A methionine sat in a loop of the target, its greasy, flexible side chain within reach of both the helix and the sheet of a 69-residue minibinder. The target was LptC from Nitrospirota, the periplasmic protein of the lipopolysaccharide export ABC transporter, or possibly one domain of it.

Target sequence: MLFFGNNRETEKDLLFKGNSFIDGLRIVHKKDGKNVWTLNAKRADFAESEDKARLRNVAITVENKEMTIHADNGLYDMESRNLTLNGRITAVAKDYTIIADSMEWDQSREEMKTKGDVKVESKKFNVEGSGMEVNSEQKVRILKDVKATFYH

Starting binder: MELEFFLNEALEIKPSGSKDKFKSAEEALKALMKALKEKGASKAEIEYDEDSKDYRIRIIKNSKFSLSL

Structure prediction before any mutation:
């Protein structure tokens, strides 16, 4: 029994370290022959046991919304295709910008949420709050501590 | 004077053999990591097609060129 545990763990660690990172990863999600979103990460590390990619310097283009999302770090689950973003997150759209510290994307439900502070800035309004949810119909709900300013 | 530049168009290389599409995430990831090791590449693309529910894996190598004047 002893000879199975020690040697196998060391061998797996060496293999994992030897090819654990990628200096440029693109992830593309397609539907109906079109790109729905494209993710570029400057660096990715794969954890063999979890089918997940740890991502650094993430940029996402959401094709049908003309939106680009930047994040310091991310975690992409290849099986569920869920995405978690952490660090300073900035989502820039045509008419507004969202700033948050975390964001979770649920691919199967097409829902996005954050639990931390969130700001939505535009020329017409600024909204701040704690927690945000966006459902599959793109209805936005800010959960608490809401401050809103509207401009003319 | 010597000019050095990189082509933004990287060489696109399929994973080992001719297979580049996989039905499971586990098989796709294994093929990707194997291909990166075998080809000495450090850039990759993973494409998920929601219609066919499969993954396509590609590895990418940048080409570097120098021009001497």
């Amino acid at each position: 029994m002893l000879f199975f545990g020690n040697n196998r763990e060391t061998e797996k660690d060496l293999l994992f370290k030897g090819n654990s990172f990628i200096d440029g990863l693109r992830i593309v999600h397609k539907k109906d022959g079109k790109n729905v979103w494209t993710l570029n990460a400057k660096r990715a590390d794969f954890a063999e046991s979890e089918d997940k990619a740890r991502l650094r310097n993430v940029a996402i283009t959401v094709e049908n919304k003309e939106m680009t999302i930047h994040a310091d770090n991310g975690l992409y689950d290849m099986e569920s295709r869920n995405l978690t973003l952490n660090g300073r997150i900035t989502a820039v759209a045509k008419d507004y910008t969202i700033i948050a510290d975390s964001m979770e994307w649920d691919q199967s439900r097409e829902e996005m949420k954050t639990k931390g502070d969130v700001k939505v800035e535009s020329k017409k309004f600024n909204v701040e709050g704690s927690g945000m949810e966006v459902n599959s119909e793109q209805k936005v709900r800010i959960l608490k501590d809401v401050k809103a300013t509207f401009y003319h | 004077m010597e000019l050095e530049f990189f082509l933004n168009e990287a060489l696109e290389i399929k994973p080992s053999g001719s297979k580049d599409k996989f039905k499971s995430a586990e098989e796709a990831l294994k093929a990707l990591m194997k291909a990166l090791k075998e080809k000495g590449a450090s850039k990759a693309e993973i494409e998920y097609d929601e219609d066919s529910k499969d993954y396509r894996i590609r590895i990418i190598k940048n080409s570097k060129f120098s021009l001497s004047l």

Every structure and binding effect here was predicted by a model, and none is an experimental finding.

That methionine was the target's Met78. At the start, the binder's second strand paired with the target strand running from Gly24 to Lys30, while its helix lay against the target's Ile22, Phe46 and Met78. Each mutant was made from the incumbent, the best design so far, and compared with it. Edited residues always belong to the binder.

## Positive charges at 45 and 50

Glu45 to Arg and Glu50 to Lys were assessed together, and the predicted verdict was a large loss. Glu45, in the pairing strand, had rested on the target's Arg26 and Val28. Glu50, in the following loop, had hydrogen-bonded to the target's His29 and lain against its Lys31.

The mutant could not be placed reliably on the target, so its contacts were unknown. Repulsion from this basic stretch was a plausible cause, though neither edit was tested alone.

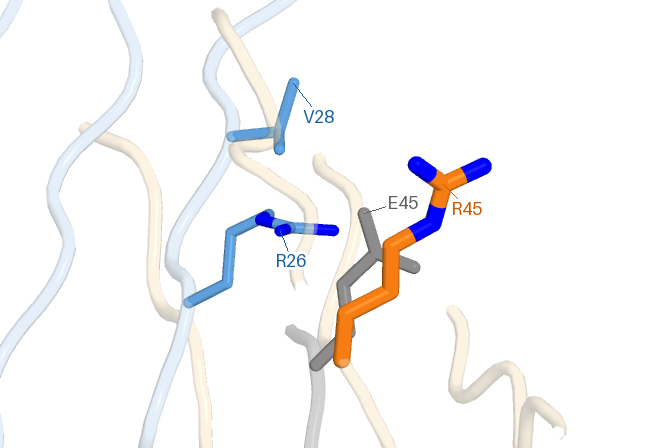
Glu45 to Arg laid onto the earlier pose beside target Arg26 and Val28, with the old side chain gray, the new one orange and target residues blue. Each close-up shows one of several predicted models, with close polar atoms joined by dashes; a bond that most other predictions lack is treated as absent in the text.

## Threonine at 42

Ser42 to Thr was predicted to be neutral for binding. This loop residue made a main-chain hydrogen bond with the target's Asp23 before and after, and the extra methyl group found no new partner. The starting design remained the incumbent.

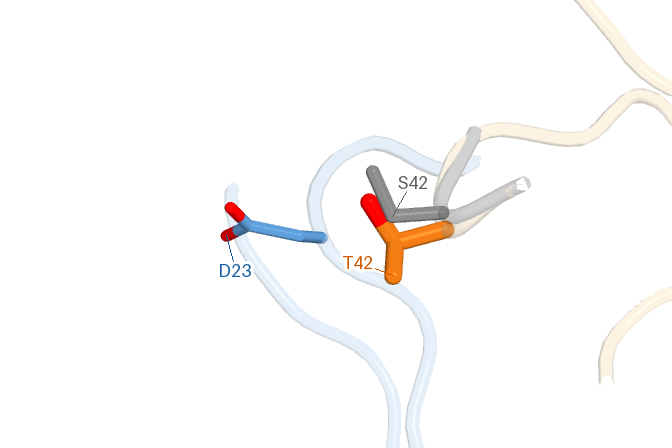
Ser42 to Thr beside target Asp23.

## Methionine at 45, aspartate at 48

For this binder, Glu45 to Met with Tyr48 to Asp hindered predicted binding. Met45 only grazed the target's Arg26 and no longer rested on its Val28. Asp48, farther along the strand, kept the tyrosine's backbone pairing and its contacts with the target's His29 and Arg81, and added a salt bridge to that arginine.

Meanwhile, the binder's Tyr55 lost its hydrogen bonds to the target's Met78 backbone and Arg81. The new salt bridge apparently could not cover the losses around it.

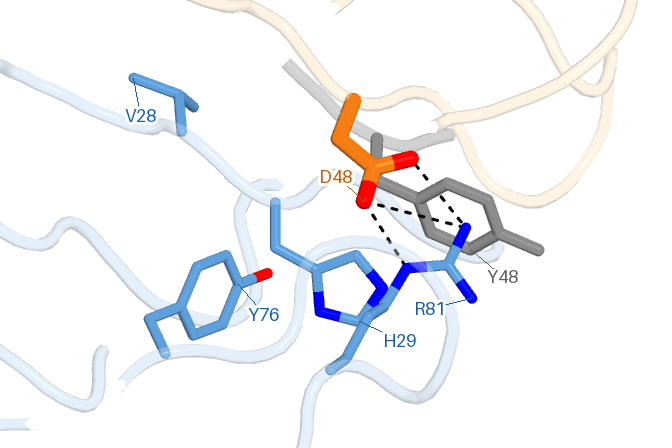
Tyr48 to Asp among target Val28, His29, Tyr76 and Arg81.

## Glutamate at 48, arginine at 51

Once Tyr48 to Glu and Asp51 to Arg were introduced, the modelled interaction weakened sharply. No trustworthy pose emerged. The edits removed a ring that had lain against the target's His29 and Arg81, and put a positive charge in the loop that had touched the target's Lys31. Either could have been responsible.

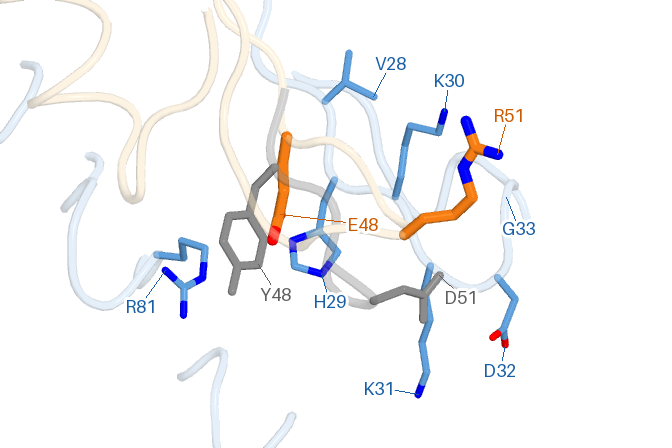
Tyr48 to Glu and Asp51 to Arg laid onto the earlier pose, near target His29, Lys31, Asp32 and Arg81.

## Larger side chains at 36 and 49

In a quick pass, Leu36 to Phe with Asp49 to Glu seemed to hurt predicted binding. On the helix, Phe36 kept the leucine's contact with the target's Ile22 and also reached its Phe21. On the strand, Glu49 settled against the target's Lys30, which the aspartate had only brushed. These added contacts did not explain the decline.

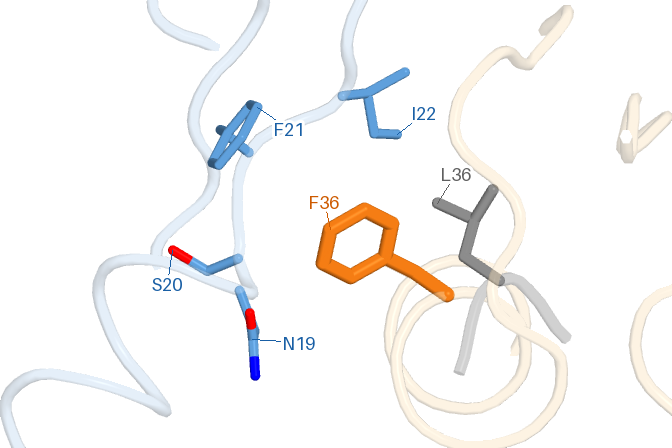
Leu36 to Phe near target Phe21 and Ile22.

## Aspartate at 50

Our calculations indicated that Glu50 to Asp was neutral toward complex formation. The shorter acid traded a hydrogen bond to the target's His29 for simple packing, while keeping its contact with the target's Lys31 and its backbone bond to Lys30. The bond to the histidine therefore looked dispensable.

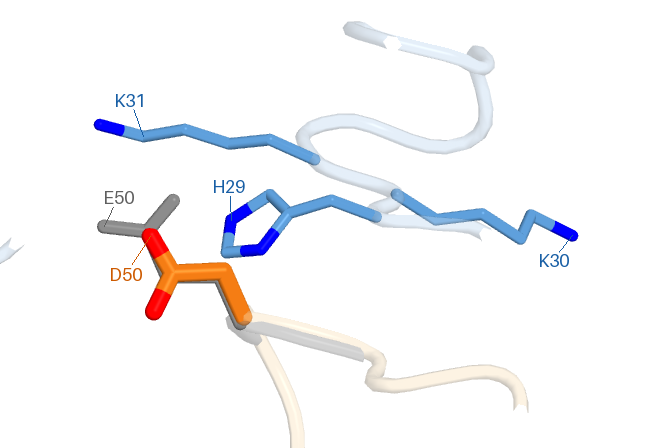
Glu50 to Asp beside target His29, Lys30 and Lys31.

## Histidine at 55

Tyr55 to His came next, and the predicted verdict was neutral. From the binder's third strand, the tyrosine had leaned on the target's Met78 and hydrogen-bonded to that residue's backbone and to Arg81. The smaller ring kept only the bond to the arginine. Elsewhere, the binder's Glu50 gained a salt bridge to the target's Lys31, which may have compensated.

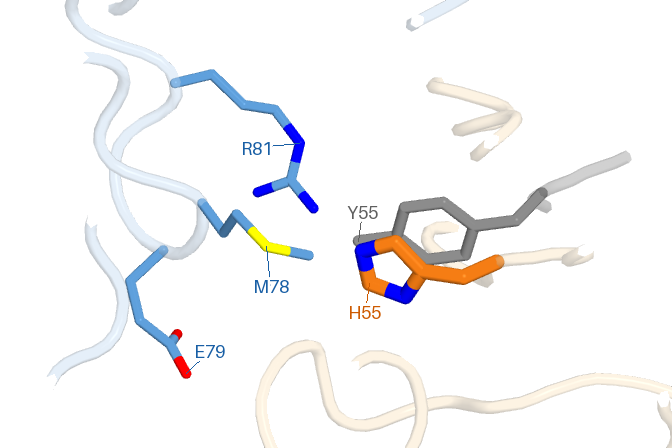
Tyr55 to His near target Met78, Glu79 and Arg81.

## Glutamate at 51

Asp51 to Glu was neutral for predicted binding. Both acids touched the target's Lys31 and hydrogen-bonded to the backbone of its Asp32, despite the nearby like charge. The longer glutamate also rested against Asp32, with no evident benefit.

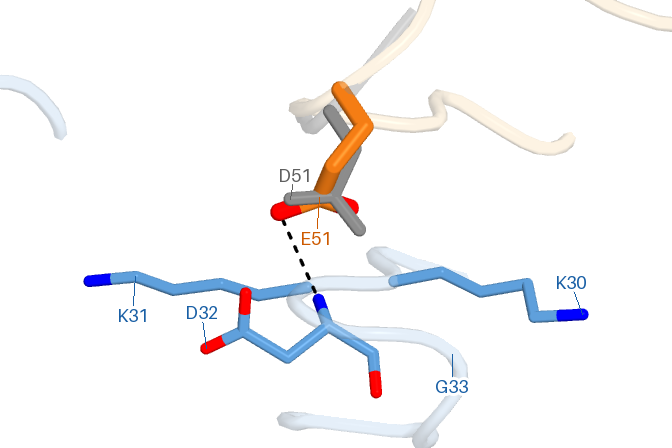
Asp51 to Glu beside target Lys31 and Asp32.

## Asparagine at 51

For this binder, Asp51 to Asn was computed to be binding-neutral. The amide removed the like-charge pairing with the target's Asp32, kept the backbone bond and added a hydrogen bond to the same residue. However, it gave up the target's Lys31, and the binder's Glu50 lost its bond to the target's His29. Gains and losses may have cancelled.

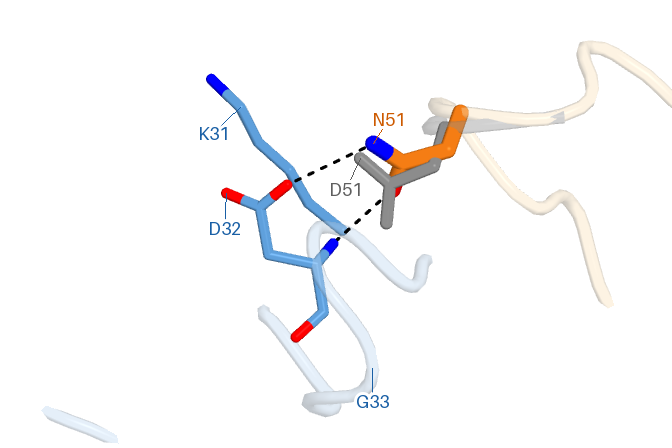
Asp51 to Asn beside target Lys31 and Asp32.

## Isoleucine at 28, histidine at 51

With Ala28 to Ile and Asp51 to His in place, the predicted interaction weakened. Ile28 reached from the helix onto the target's Met78, which the alanine had scarcely met, but the binder's Ile46 and Tyr55 both lost their packing on that methionine. His51 lost the aspartate's contacts and merely skimmed the target's Asp32. Crowding around the methionine and a looser loop were both possible causes.

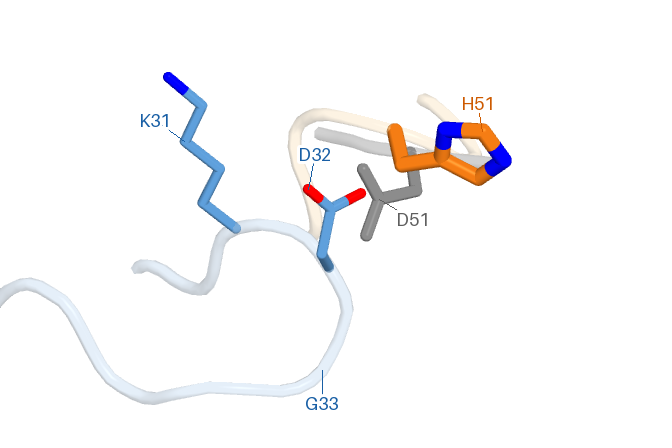
Asp51 to His near target Lys31, Asp32 and Gly33.

## Glutamine at 33

On a quick computational pass, Met33 to Gln seemed binding-neutral. The methionine had extended from the helix to the target's Asn19 and Phe46, whereas glutamine lay against the target's Ser20. This position apparently did not require a hydrophobic side chain.

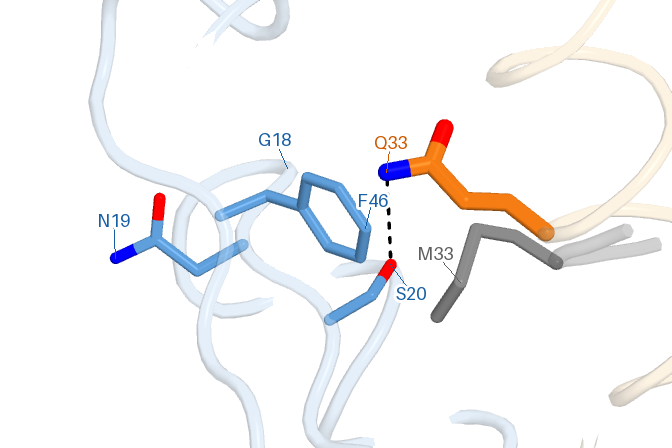
Met33 to Gln among target Asn19, Ser20 and Phe46.

## Isoleucine at 44, aspartate at 48

Our calculations indicated that Ala44 to Ile with Tyr48 to Asp strongly disfavored complex formation. Ile44 preserved the strand pairing and added packing on the target's Ile22 and Leu25. Asp48 again formed a salt bridge with the target's Arg81, and now also hydrogen-bonded to its His29.

The binder's Glu45 and Glu47, however, both came off the target's Val28, which hardly accounted for so large a drop. Every mutant with an acid replacing Tyr48 had fared worse, casting suspicion on that swap, but each had carried a second edit.

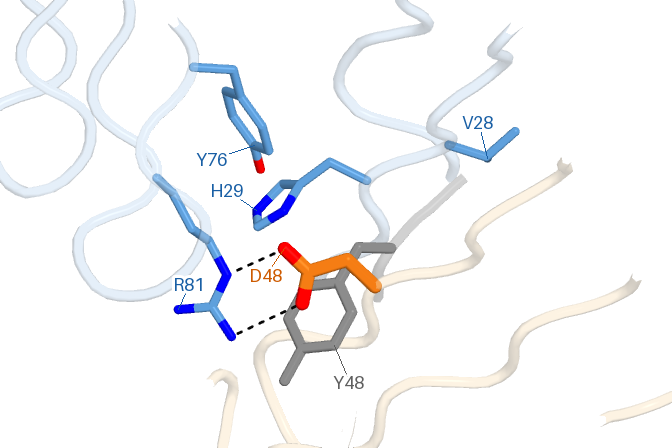
Tyr48 to Asp with target Val28, His29, Tyr76 and Arg81.

## Arginine at 47

Glu47 to Arg was assessed alone, and the predicted verdict was a loss. The glutamate had lain across the target's Val28 and formed a salt bridge with its Lys30. Arginine kept the valine contact but brought a positive charge close to the lysine. Turning attraction into repulsion was the likely cost.

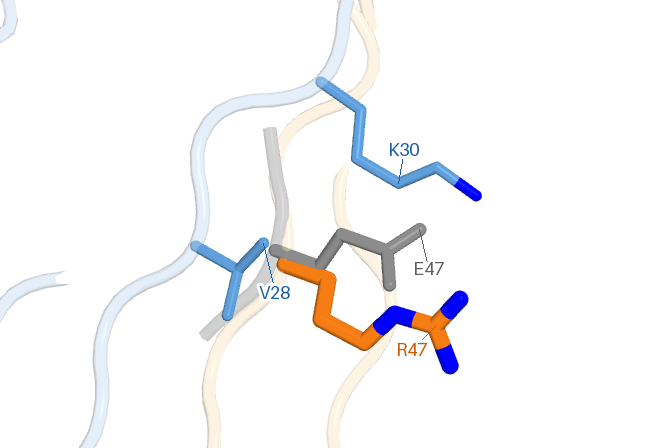
Glu47 to Arg beside target Val28 and Lys30.

## Lysine at 33

Met33 to Lys was predicted to be favorable for binding. Lysine let go of the target's Asn19, kept the packing on its Phe46 and added a hydrogen bond to the backbone of its Ala47. A long hydrocarbon stem with a charged tip could plausibly do both jobs, whereas the neutral glutamine mutant had done neither. This mutant became the incumbent.

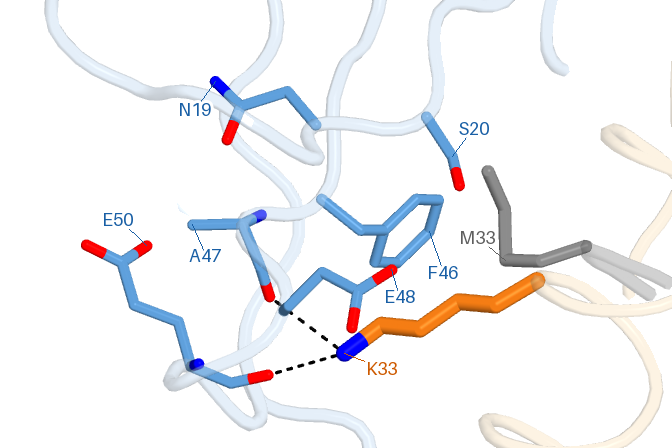
Met33 to Lys near target Asn19, Phe46 and Ala47.

## Aspartate at 4, tryptophan at 55

For this binder, Glu4 to Asp with Tyr55 to Trp helped predicted binding. Position 4, in the first strand, had no lasting target contact with either acid. Trp55 gave up the tyrosine's hydrogen bonds but spread over the target's Tyr76, Met78 and Arg81. The binder's Ala25 and Ala44 lost contact with the target's Glu79 and Ile22, respectively.

The broad ring was the likelier source of the gain, although the edits were never separated. Both joined Lys33 in the new incumbent.

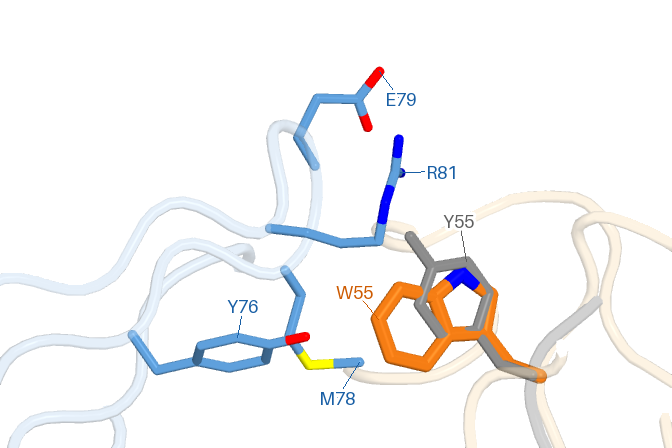
Tyr55 to Trp among target Tyr76, Met78, Glu79 and Arg81.

## Valine at 28, threonine at 42

Once Ala28 to Val and Ser42 to Thr were introduced, the computed interaction weakened. Thr42 kept the usual backbone bond to the target's Asp23, while Val28 pressed onto the target's Met78. As with isoleucine earlier, a branched side chain at 28 added contact in a mutant that fared worse, perhaps because room there was limited.

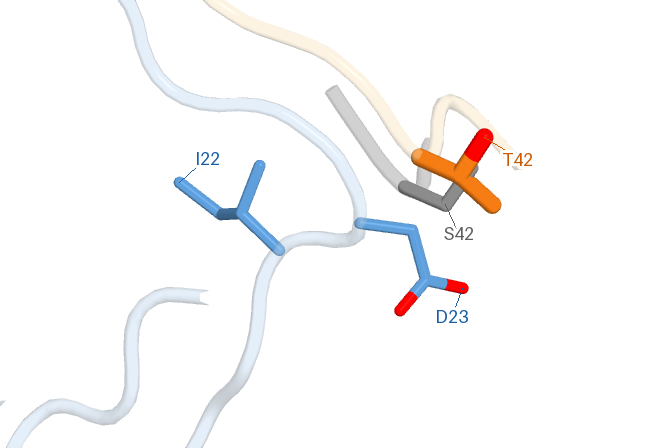
Ser42 to Thr near target Ile22 and Asp23.

## Threonine at 42, by itself

A quick pass on Ser42 to Thr alone, in the same incumbent, suggested no change in predicted binding. The main-chain bond to the target's Asp23 persisted. This pointed to Val28 as the liability in the preceding pair.

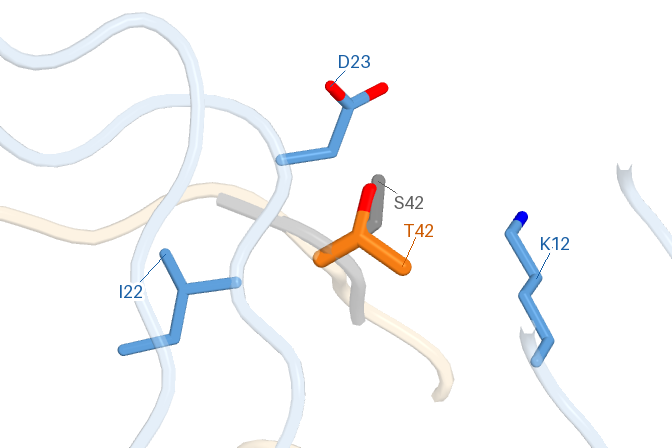
Ser42 to Thr with target Lys12, Ile22 and Asp23.

## Tyrosine at 30, leucine at 43

Our calculations indicated that Lys30 to Tyr with Lys43 to Leu heavily disfavored complex formation. The binder's position 30, on the helix, made no persistent target contact in either form. Leu43, on the pairing strand, lay against the target's Gly24 just as the lysine had. The binder shifted its pose, but the local contacts did not reveal why.

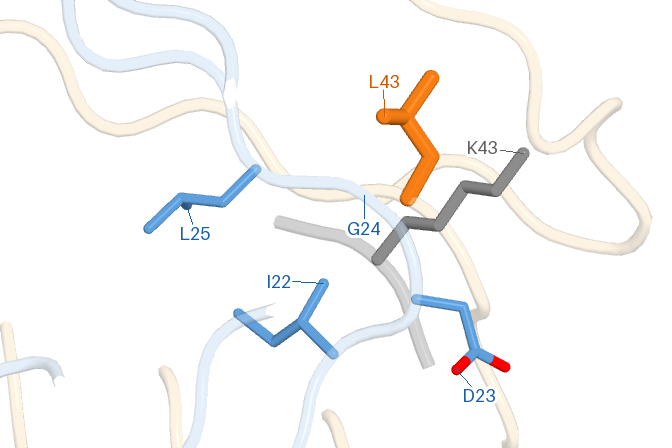
Lys43 to Leu beside target Ile22, Asp23, Gly24 and Leu25.

## What the predictions favored

The best design carried Glu4 to Asp, Met33 to Lys and Tyr55 to Trp. It was predicted to bind better than the start, with a confidently modelled interface.

Final binder: MELDFFLNEALEIKPSGSKDKFKSAEEALKALKKALKEKGASKAEIEYDEDSKDWRIRIIKNSKFSLSL

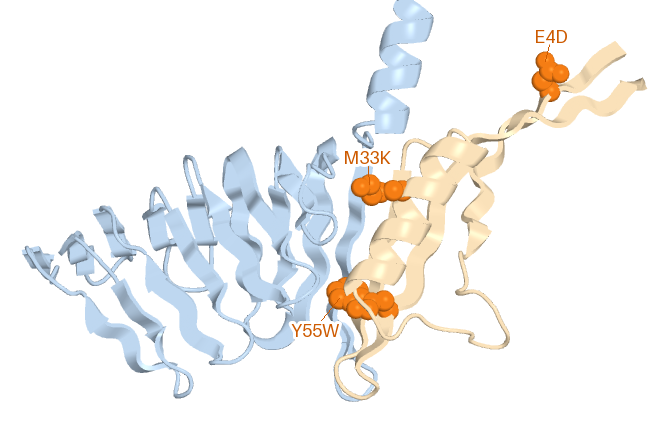
The final complex, with the target pale blue, the binder pale orange and side chains that differ from the start as orange spheres.

The modelled interface rested on backbone pairing from binder positions 42, 44, 46, 48 and 50 to the target's Asp23 through Lys30. Beside it, the binder's Ala25, Leu29 and Ile46 gathered around the target's Met78, Leu32 met the target's Phe46, and Leu36 covered its Ile22.

The predictions favored a broad aromatic ring at 55 and lysine at 33, whose packing on the target's Phe46 survived in the final model although its hydrogen bond did not. They favored glutamate over arginine at 47 and a small residue at 28. Less certainly, they favored keeping Tyr48 and the acids at 45 and 50. Serine or threonine served at 42, and either acid or asparagine served at 51.

The changes to avoid, on these predictions, were new positive charges facing the target's basic strand, extra bulk at 28 and, tentatively, an acid in place of Tyr48, even where it offered a salt bridge.